# Fitting a nanobody to the acidic face of an ASCH domain-containing protein

A surface crowded with carboxylates is awkward to bind, because each one that is buried gives up water and needs a polar partner in return. This site on an ASCH domain-containing protein mixes aspartates and glutamates with a few aromatic and aliphatic side chains, and the binder, a nanobody, has to accommodate both kinds.

Target: MTAMLEELRDCVPLTAESTAARFAAQEWTPGGKPRDGVETSWRKDGVRGWIQTFRSGIVRVSFAVWIRDVDESGYFDDVDAVYEEGELALAGFLPEIDNSSFAGHLSEAELTASERDEFIAARKWVLDGRILTAGVVQQDTDLPVMVVVSLEEPAPALT

Starting nanobody: QVQLQESGGGLVQAGGSLRLSCAASGRLSDNTVMGWFRQAPGKEREFVAAIYWSSGSTYDADSVKGRFAISRDNAKNTVYLQMNSLKPEDTAVYYCAAQLGRRRLRRPESYDYWGQGTQVTVSS

Predicted structure:
Amino acid sequence: MTAMLEELRDCVPLTAESTAARFAAQEWTPGGKPRDGVETSWRKDGVRGWIQTFRSGIVRVSFAVWIRDVDESGYFDDVDAVYEEGELALAGFLPEIDNSSFAGHLSEAELTASERDEFIAARKWVLDGRILTAGVVQQDTDLPVMVVVSLEEPAPALT
Amino acid sequence: QVQLQESGGGLVQAGGSLRLSCAASGRLSDNTVMGWFRQAPGKEREFVAAIYWSSGSTYDADSVKGRFAISRDNAKNTVYLQMNSLKPEDTAVYYCAAQLGRRRLRRPESYDYWGQGTQVTVSS
Repeated sequence: MTAMLEELRDCVPLTAESTAARFAAQEWTPGGKPRDGVETSWRKDGVRGWIQTFRSGIVRVSFAVWIRDVDESGYFDDVDAVYEEGELALAGFLPEIDNSSFAGHLSEAELTASERDEFIAARKWVLDGRILTAGVVQQDTDLPVMVVVSLEEPAPALT
Repeated sequence: QVQLQESGGGLVQAGGSLRLSCAASGRLSDNTVMGWFRQAPGKEREFVAAIYWSSGSTYDADSVKGRFAISRDNAKNTVYLQMNSLKPEDTAVYYCAAQLGRRRLRRPESYDYWGQGTQVTVSS
């Protein structure tokens, strides 16, 4: 999936339309349920990619590179062990970023307080004025734990 | 800035029961996890129980499983620890703790906010 991140560096502006076009050009499989004529869900080689557009107009492109589904109970029987597995998976993935064609353009950045609350563990960089994040997440206690890599435009400056 | 205030500690005979309360003030999030920890003299602080604020899912330490139950009352911003079948080895200062994220539940380092503690003493 780092090849797709490299393709997105040339995507100026980063829009839902331009991003979807790059997914298609890189032979990702669309989900088949476009929103306003744009495919937002994509798959290739076991990796899920998706495009989010926020009310501010900010576009985020995300990739799930590791997924741990809930146990048969519908939750995790030992959630701390699963969070640890996710942290190890994140650490095991970081060399793909470090060995990427864009690694020389990365500048490490600090997480905000809200980002620290959102992720079990994360790393953050600036890439060509955009924000690259790789982190361990769980949206709710009955949902999978995942390692997600995201690229997004920074929020506009306030006031 | 979450402030936590424990209550309900005291002296109780072995086999007895107590209910601890922890009132939270300030802003909680949907990602909040509330926990109970305890520390006996000369020992490290140990995990007792945790509850996910939004879903109500709970996790207990093996040493208290079946005897203690964590619960919450969202309307009162309060978590409880019901302690039954108390033993002398349950004697400790009990701390309420909160994390606004979803980090490991059993690690004290995951929790950003702590109460001042309430003493529980179980006599033989």

All structures and outcomes here are computed predictions rather than laboratory measurements. Numbering runs sequentially along each chain, not by an antibody scheme.

At the start, the nanobody's CDR3 lies against the target helix bearing V79, D80, Y83, E84 and E87, while CDR2 reaches Y83 and the loop residues F76 and T141. Each trial mutates the parent, meaning the best design so far.

## Trial 1: G101R

G101R makes predicted binding much weaker. In CDR3, G101 only grazes target D117. Arginine might seem a natural partner for that carboxylate, but the variant has no reliable pose. The loop may need glycine's small size or backbone freedom.

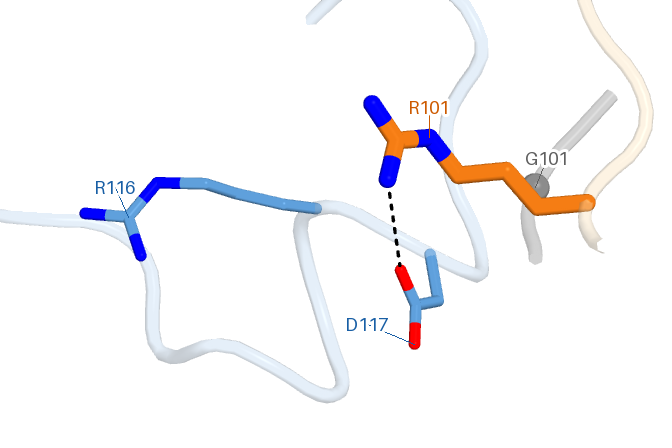
G101R near target R116 and D117, with the old side chain gray, the new one orange and target residues blue, as in all close-ups. Only one of the repeated predictions is pictured each time, with dashes for its possible hydrogen bonds; some don't hold up in repeat predictions, and the text doesn't count them.

## Trial 2: L105I

With L105I, predicted binding is essentially unchanged, and the parent stays. CDR3's L105 rests against target V79 and D80 and hydrogen-bonds to D80 through its backbone. Isoleucine gives up the packing against D80 but keeps the rest, which apparently suffices.

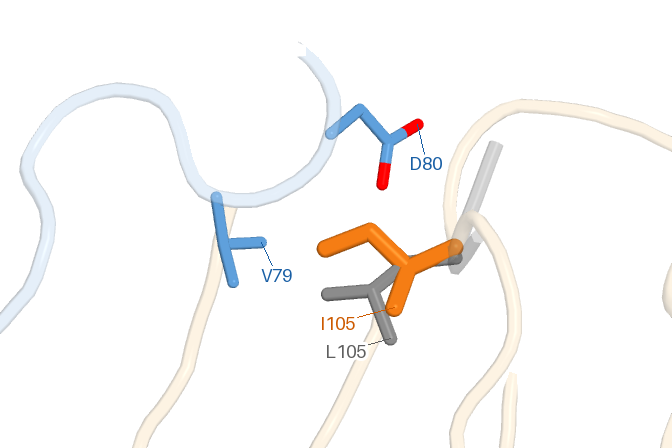
L105I beside target V79 and D80.

## Trial 3: R104N

Predicted binding is far weaker with R104N. This CDR3 arginine lies along target D80 and E84 and forms a salt bridge with E87. Asparagine removes both the charge and the long aliphatic stem, and with no dependable pose, this trial cannot separate the two.

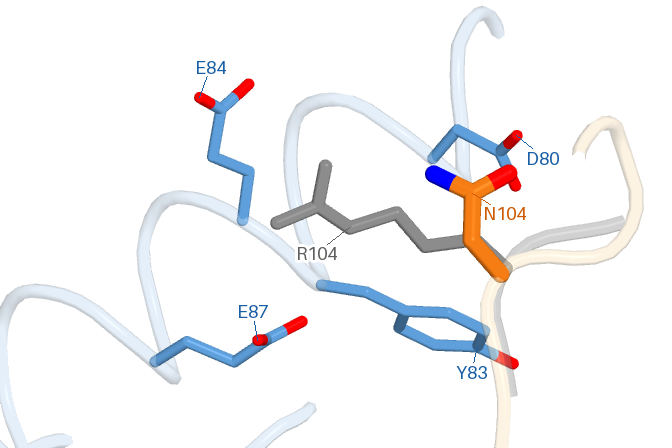
R104N laid onto the parent's pose, with target D80, Y83, E84 and E87.

## Trial 4: L100F

L100F also leaves predicted binding much weaker. L100 in CDR3 merely brushes target D117, and the phenylalanine variant cannot be placed with confidence. So slight a contact does not explain the loss; the rigid ring may disturb the loop itself.

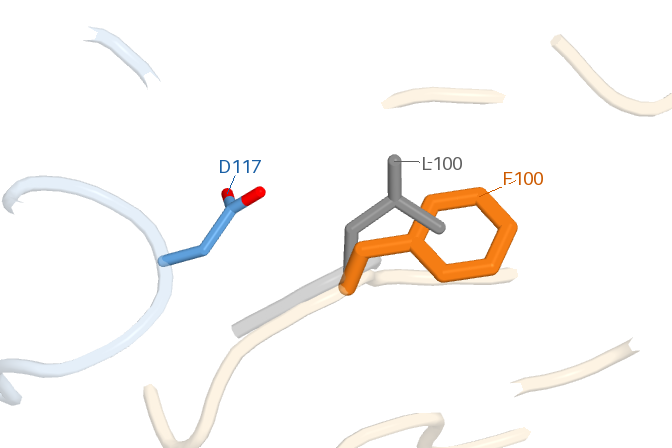
L100F near target D117.

## Trial 5: Y59V

Y59V weakens predicted binding. The CDR2 tyrosine hydrogen-bonds to the backbone of target F76 and leans on V79, whereas valine scarcely reaches V79. The nanobody's S55 and S57 also lose contacts with target T141, so the effect may extend along the loop.

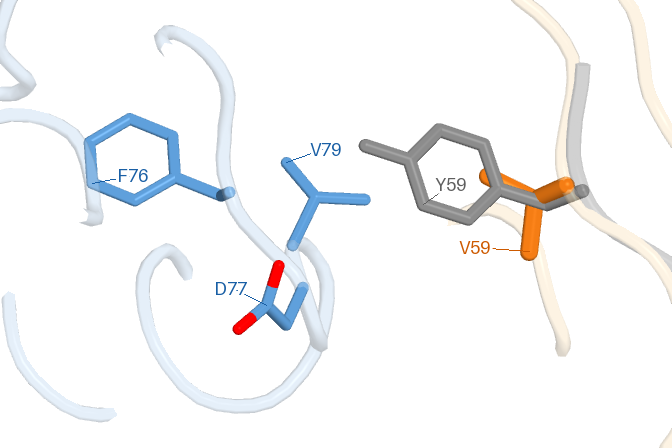
Y59V with target F76, D77 and V79.

## Trial 6: Y52V

For Y52V, predicted binding is much weaker. Y52 in CDR2 hydrogen-bonds to target Y83 and sits against T141. Valine has neither the hydroxyl nor the reach, which plausibly explains why no convincing pose emerges.

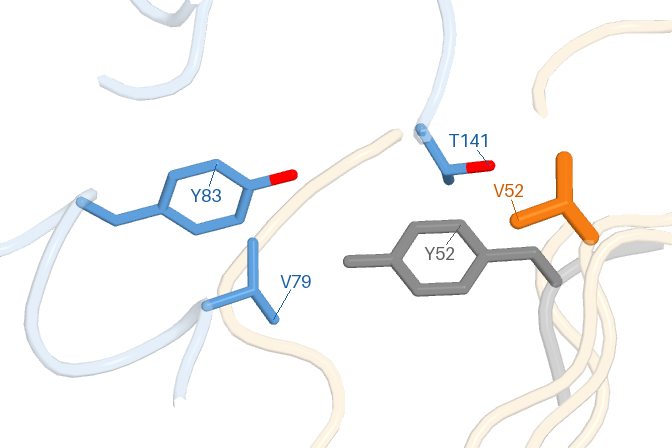
Y52V among target V79, Y83 and T141.

## Trial 7: R106L

R106L gives stronger predicted binding and becomes the parent. The CDR3 arginine lies against target D80 and bonds to it through the backbone, without forming a salt bridge. Leucine keeps both contacts and adds V79, probably a better match for a nonpolar side chain.

The rest of the interface adjusts too. Nanobody N31 meets target E118 and Y52 gains Q138 and Q139, while S55 and S57 lose contacts with T141. The gain therefore need not be purely local.

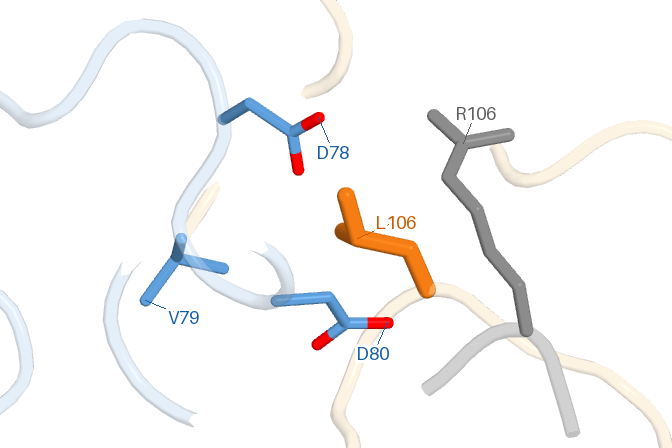
R106L beside target D78, V79 and D80.

## Trial 8: R102Y

On this parent, R102Y makes predicted binding far weaker. CDR3's R102, initially paired with target D140, now hydrogen-bonds to the backbone of Q138. Tyrosine replaces a flexible cation with a neutral ring, and the variant has no trustworthy pose from which to read a cause.

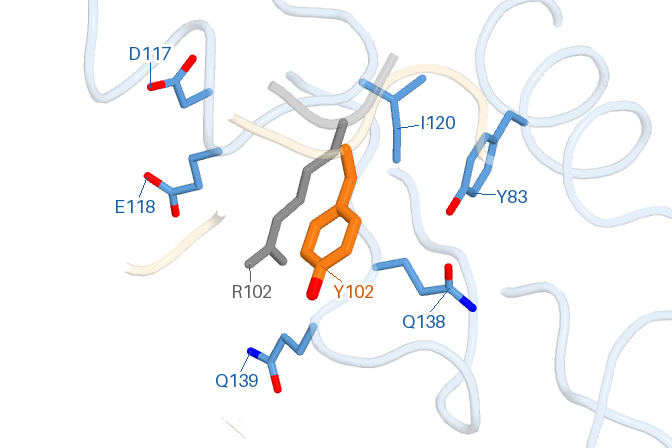
R102Y with target Y83, D117, E118, I120, Q138 and Q139.

## Trial 9: N31R

Much weaker predicted binding follows N31R. In CDR1, asparagine and arginine both touch target D117 and E118, but the new charge makes no salt bridge with either. Nanobody S57 loses a hydrogen bond to the T141 backbone, which hardly accounts for so large an effect.

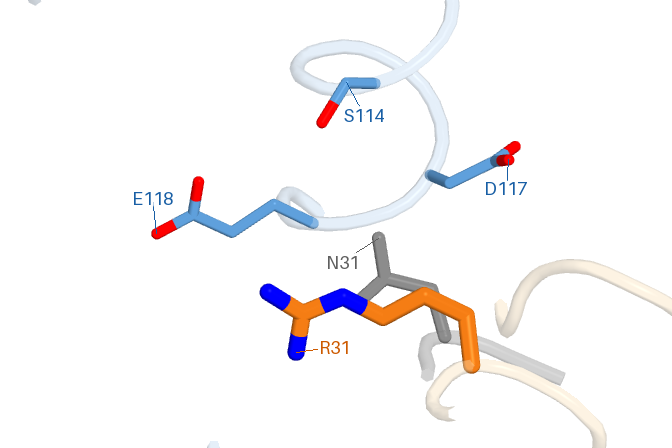
N31R near target S114, D117 and E118.

## Trial 10: L106M

L106M is predicted to bind much more weakly. Methionine keeps the backbone bond to target D80 but trades V79 for D78. Nanobody N31, Y52 and S57 lose packing contacts, although S57 gains a hydrogen bond to target D140. Leucine's branched shape seems to matter beyond hydrophobicity alone.

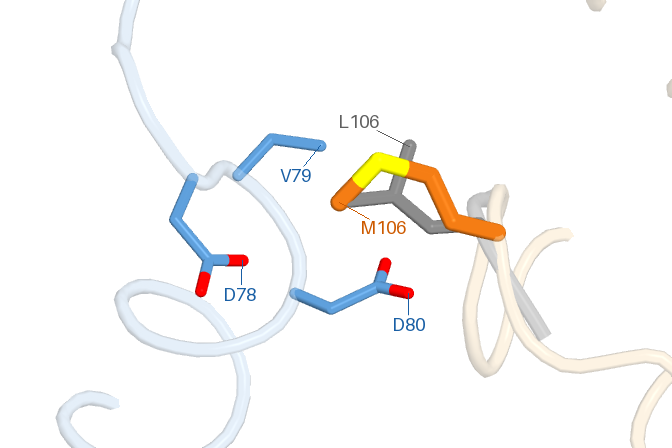
L106M beside target D78, V79 and D80.

## Trial 11: Y59A

Y59A leaves predicted binding about level and is not carried forward. Here the tyrosine bonds to the backbone of target F76 and D77 and contacts V79 and T141; alanine retains only a glancing touch on T141.

Elsewhere, nanobody R107 gains a salt bridge with target E84 and L106 reaches D78, while nanobody D62 comes unfavorably close to target D77. The new contacts may compensate, and the tyrosine appears dispensable in this parent.

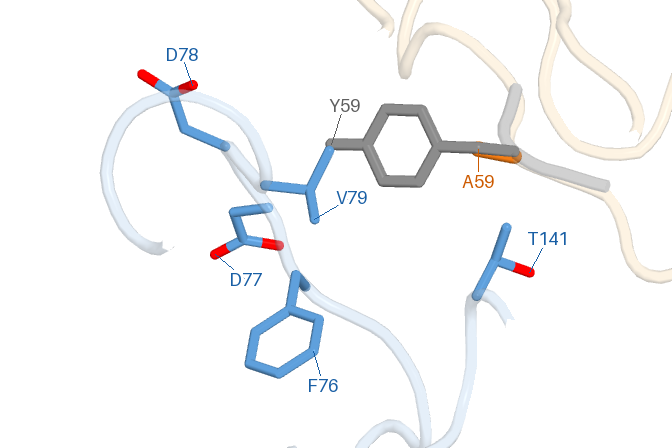
Y59A with target F76, D77, D78, V79 and T141.

## Trial 12: S57K

Predicted binding is stronger with S57K, which joins R106L in the parent. The CDR2 serine touches target D140 and T141 and bonds to the T141 backbone. Lysine instead lies against Y75 and T141 with no salt bridge, so its length may count for more than its charge.

Nanobody S55 recovers its hydrogen bond to target T141, R104 regains E84, and N31 bonds to the D117 backbone. Meanwhile N31 releases E118, and Y52 releases Q138 and Q139.

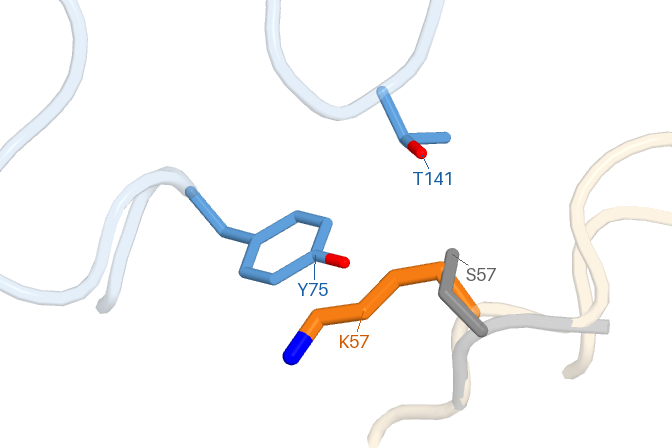
S57K with target Y75 and T141, the old binder laid onto the new pose.

## Trial 13: Y59L

With Y59L, predicted binding is far weaker. Leucine loses the bond to the target F76 backbone and hardly touches V79. CDR2 also rearranges: K57 leaves target Y75, S55 switches its bond from T141 to D140, and Y52 picks up Q138 and D140.

Since alanine was tolerated, the missing hydroxyl cannot be the whole explanation. Branched side chains may fit poorly here, though each substitution was made in a different parent.

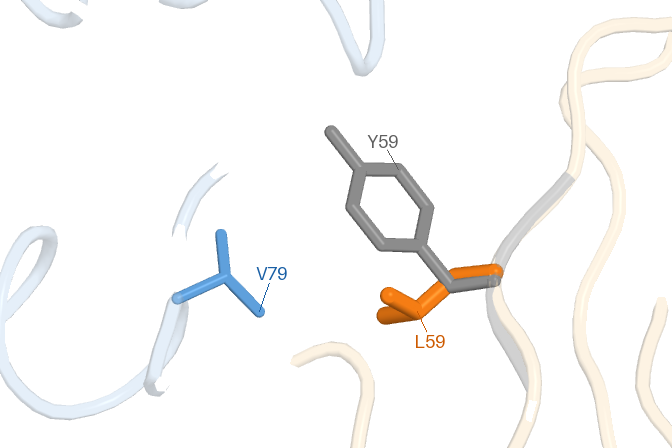
Y59L near target V79, the old binder laid onto the new pose.

## Trial 14: S55T

S55T results in weaker predicted binding. Threonine keeps this CDR2 serine's hydrogen bond to target T141 but loses the close packing against it. The added methyl group may prevent a snug approach.

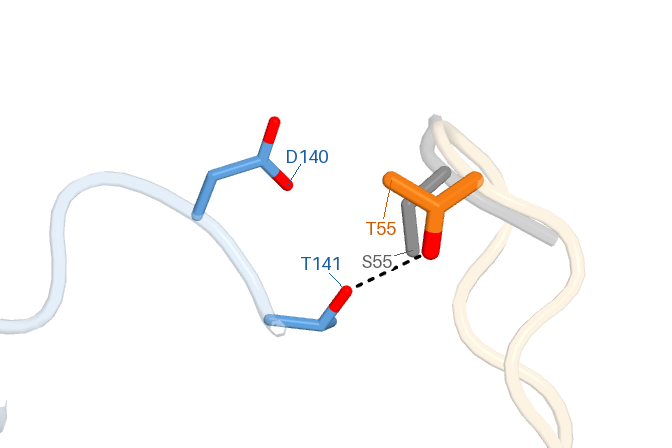
S55T beside target D140 and T141.

## Trial 15: R104L

Predicted binding holds roughly steady with R104L, so the parent keeps arginine. Leucine gives up the salt bridge with target E87, yet still covers D80 and E84 and adds Y83. Set beside the asparagine result, this suggests that aliphatic contact along the helix matters more than charge.

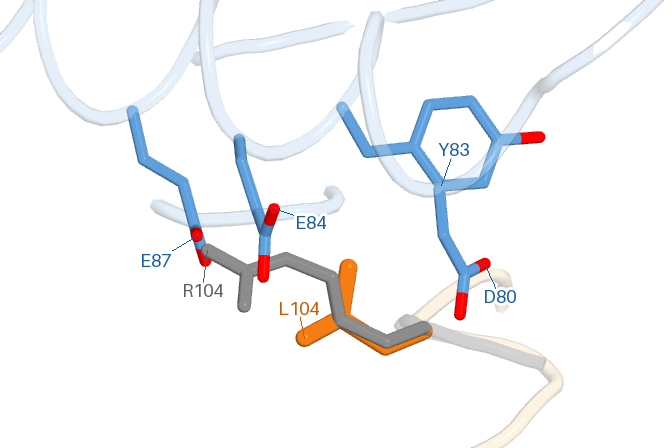
R104L against target D80, Y83, E84 and E87.

## Trial 16: L105Y

L105Y makes predicted binding much weaker. Leucine's contact with target V79 and its backbone bond to D80 give way to a ring lying among D80, Y83, E84, E87 and I120, with hydrogen bonds to E87 and the helix backbone.

The pose shifts, however, and nanobody R104 comes away from D80 and E84. Despite its new contacts, tyrosine seems too large for the seat that leucine or isoleucine can occupy.

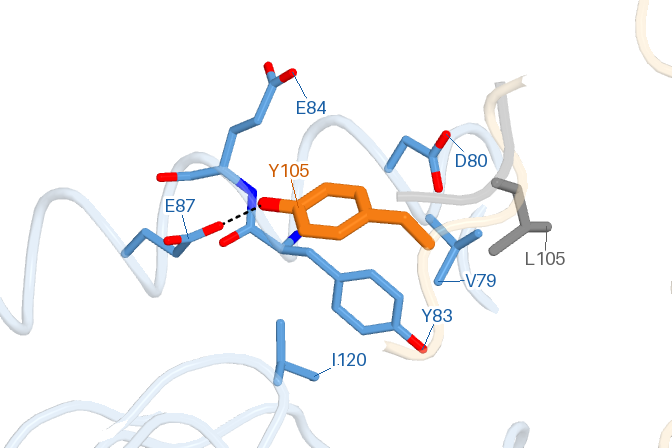
L105Y with target V79, D80, Y83, E84, E87 and I120.

## Trial 17: R102Y

In the R106L/S57K parent, R102Y strengthens predicted binding and is kept. Arginine's bond to the target Q138 backbone is replaced by ring contact with Y83. Neighboring R103 now hydrogen-bonds to the backbone of target R116 and F119, and S29 in CDR1 reaches D117.

The same mutation was strongly unfavorable in trial 8, and the two parents differ only by S57K. That lysine may settle the nanobody in a position where the ring fits.

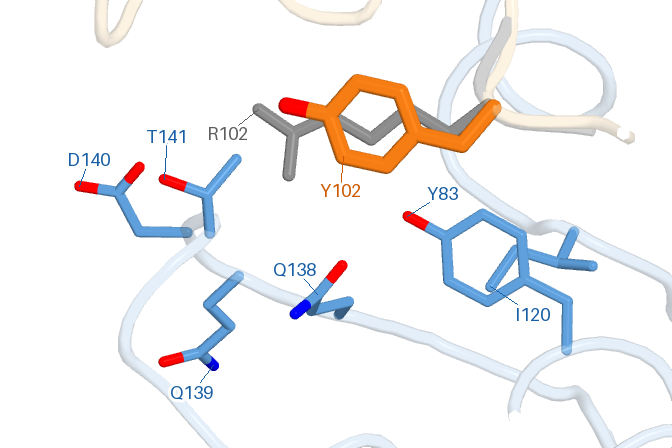
R102Y with target Y83, I120, Q138, Q139, D140 and T141.

## Trial 18: G101Y

Predicted binding becomes far weaker with G101Y. Glycine still only skims target D117, and tyrosine, like arginine before it, yields no credible pose. Both results suggest that CDR3 cannot accommodate a large side chain here.

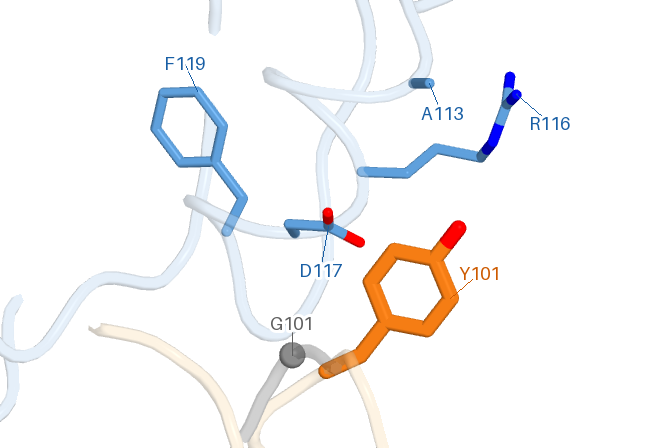
G101Y laid onto the parent's pose, with target A113, R116, D117 and F119.

## The resulting design: S57K/R102Y/R106L

The best design is that of trial 17. It has a confidently modelled interface and much stronger predicted binding than the start.

Final nanobody: QVQLQESGGGLVQAGGSLRLSCAASGRLSDNTVMGWFRQAPGKEREFVAAIYWSSGKTYDADSVKGRFAISRDNAKNTVYLQMNSLKPEDTAVYYCAAQLGYRRLLRPESYDYWGQGTQVTVSS

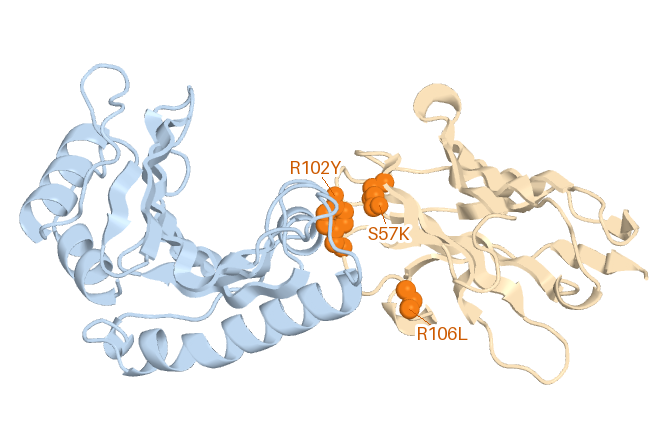
The final complex, with the target pale blue, the nanobody pale orange and side chains that differ from the start as orange spheres.

## What this target wants from a binder

Despite the site's acidity, the predictions favor close packing and backbone hydrogen bonds over added charge. Along the target helix, they favor arginine or leucine at nanobody position 104, leucine or isoleucine at 105, and leucine at 106, with the backbone of 105 and 106 bonding to target D80. Tyrosine at 102 suits target Y83, but only once K57 is present, and R103 then engages the backbone of target R116 and F119.

In CDR2, the predictions favor Y52 for its bond to target Y83, a small serine at 55 against T141, and a long lysine at 57 reaching Y75. Position 59 does well with tyrosine and, in one parent, alanine.

They disfavor added bulk at nanobody positions 31, 55, 100, 101 and 105, valine at 52, valine or leucine at 59, asparagine at 104 and methionine at 106. Because one mutation can reposition others, these preferences are safest in the parent where they were seen.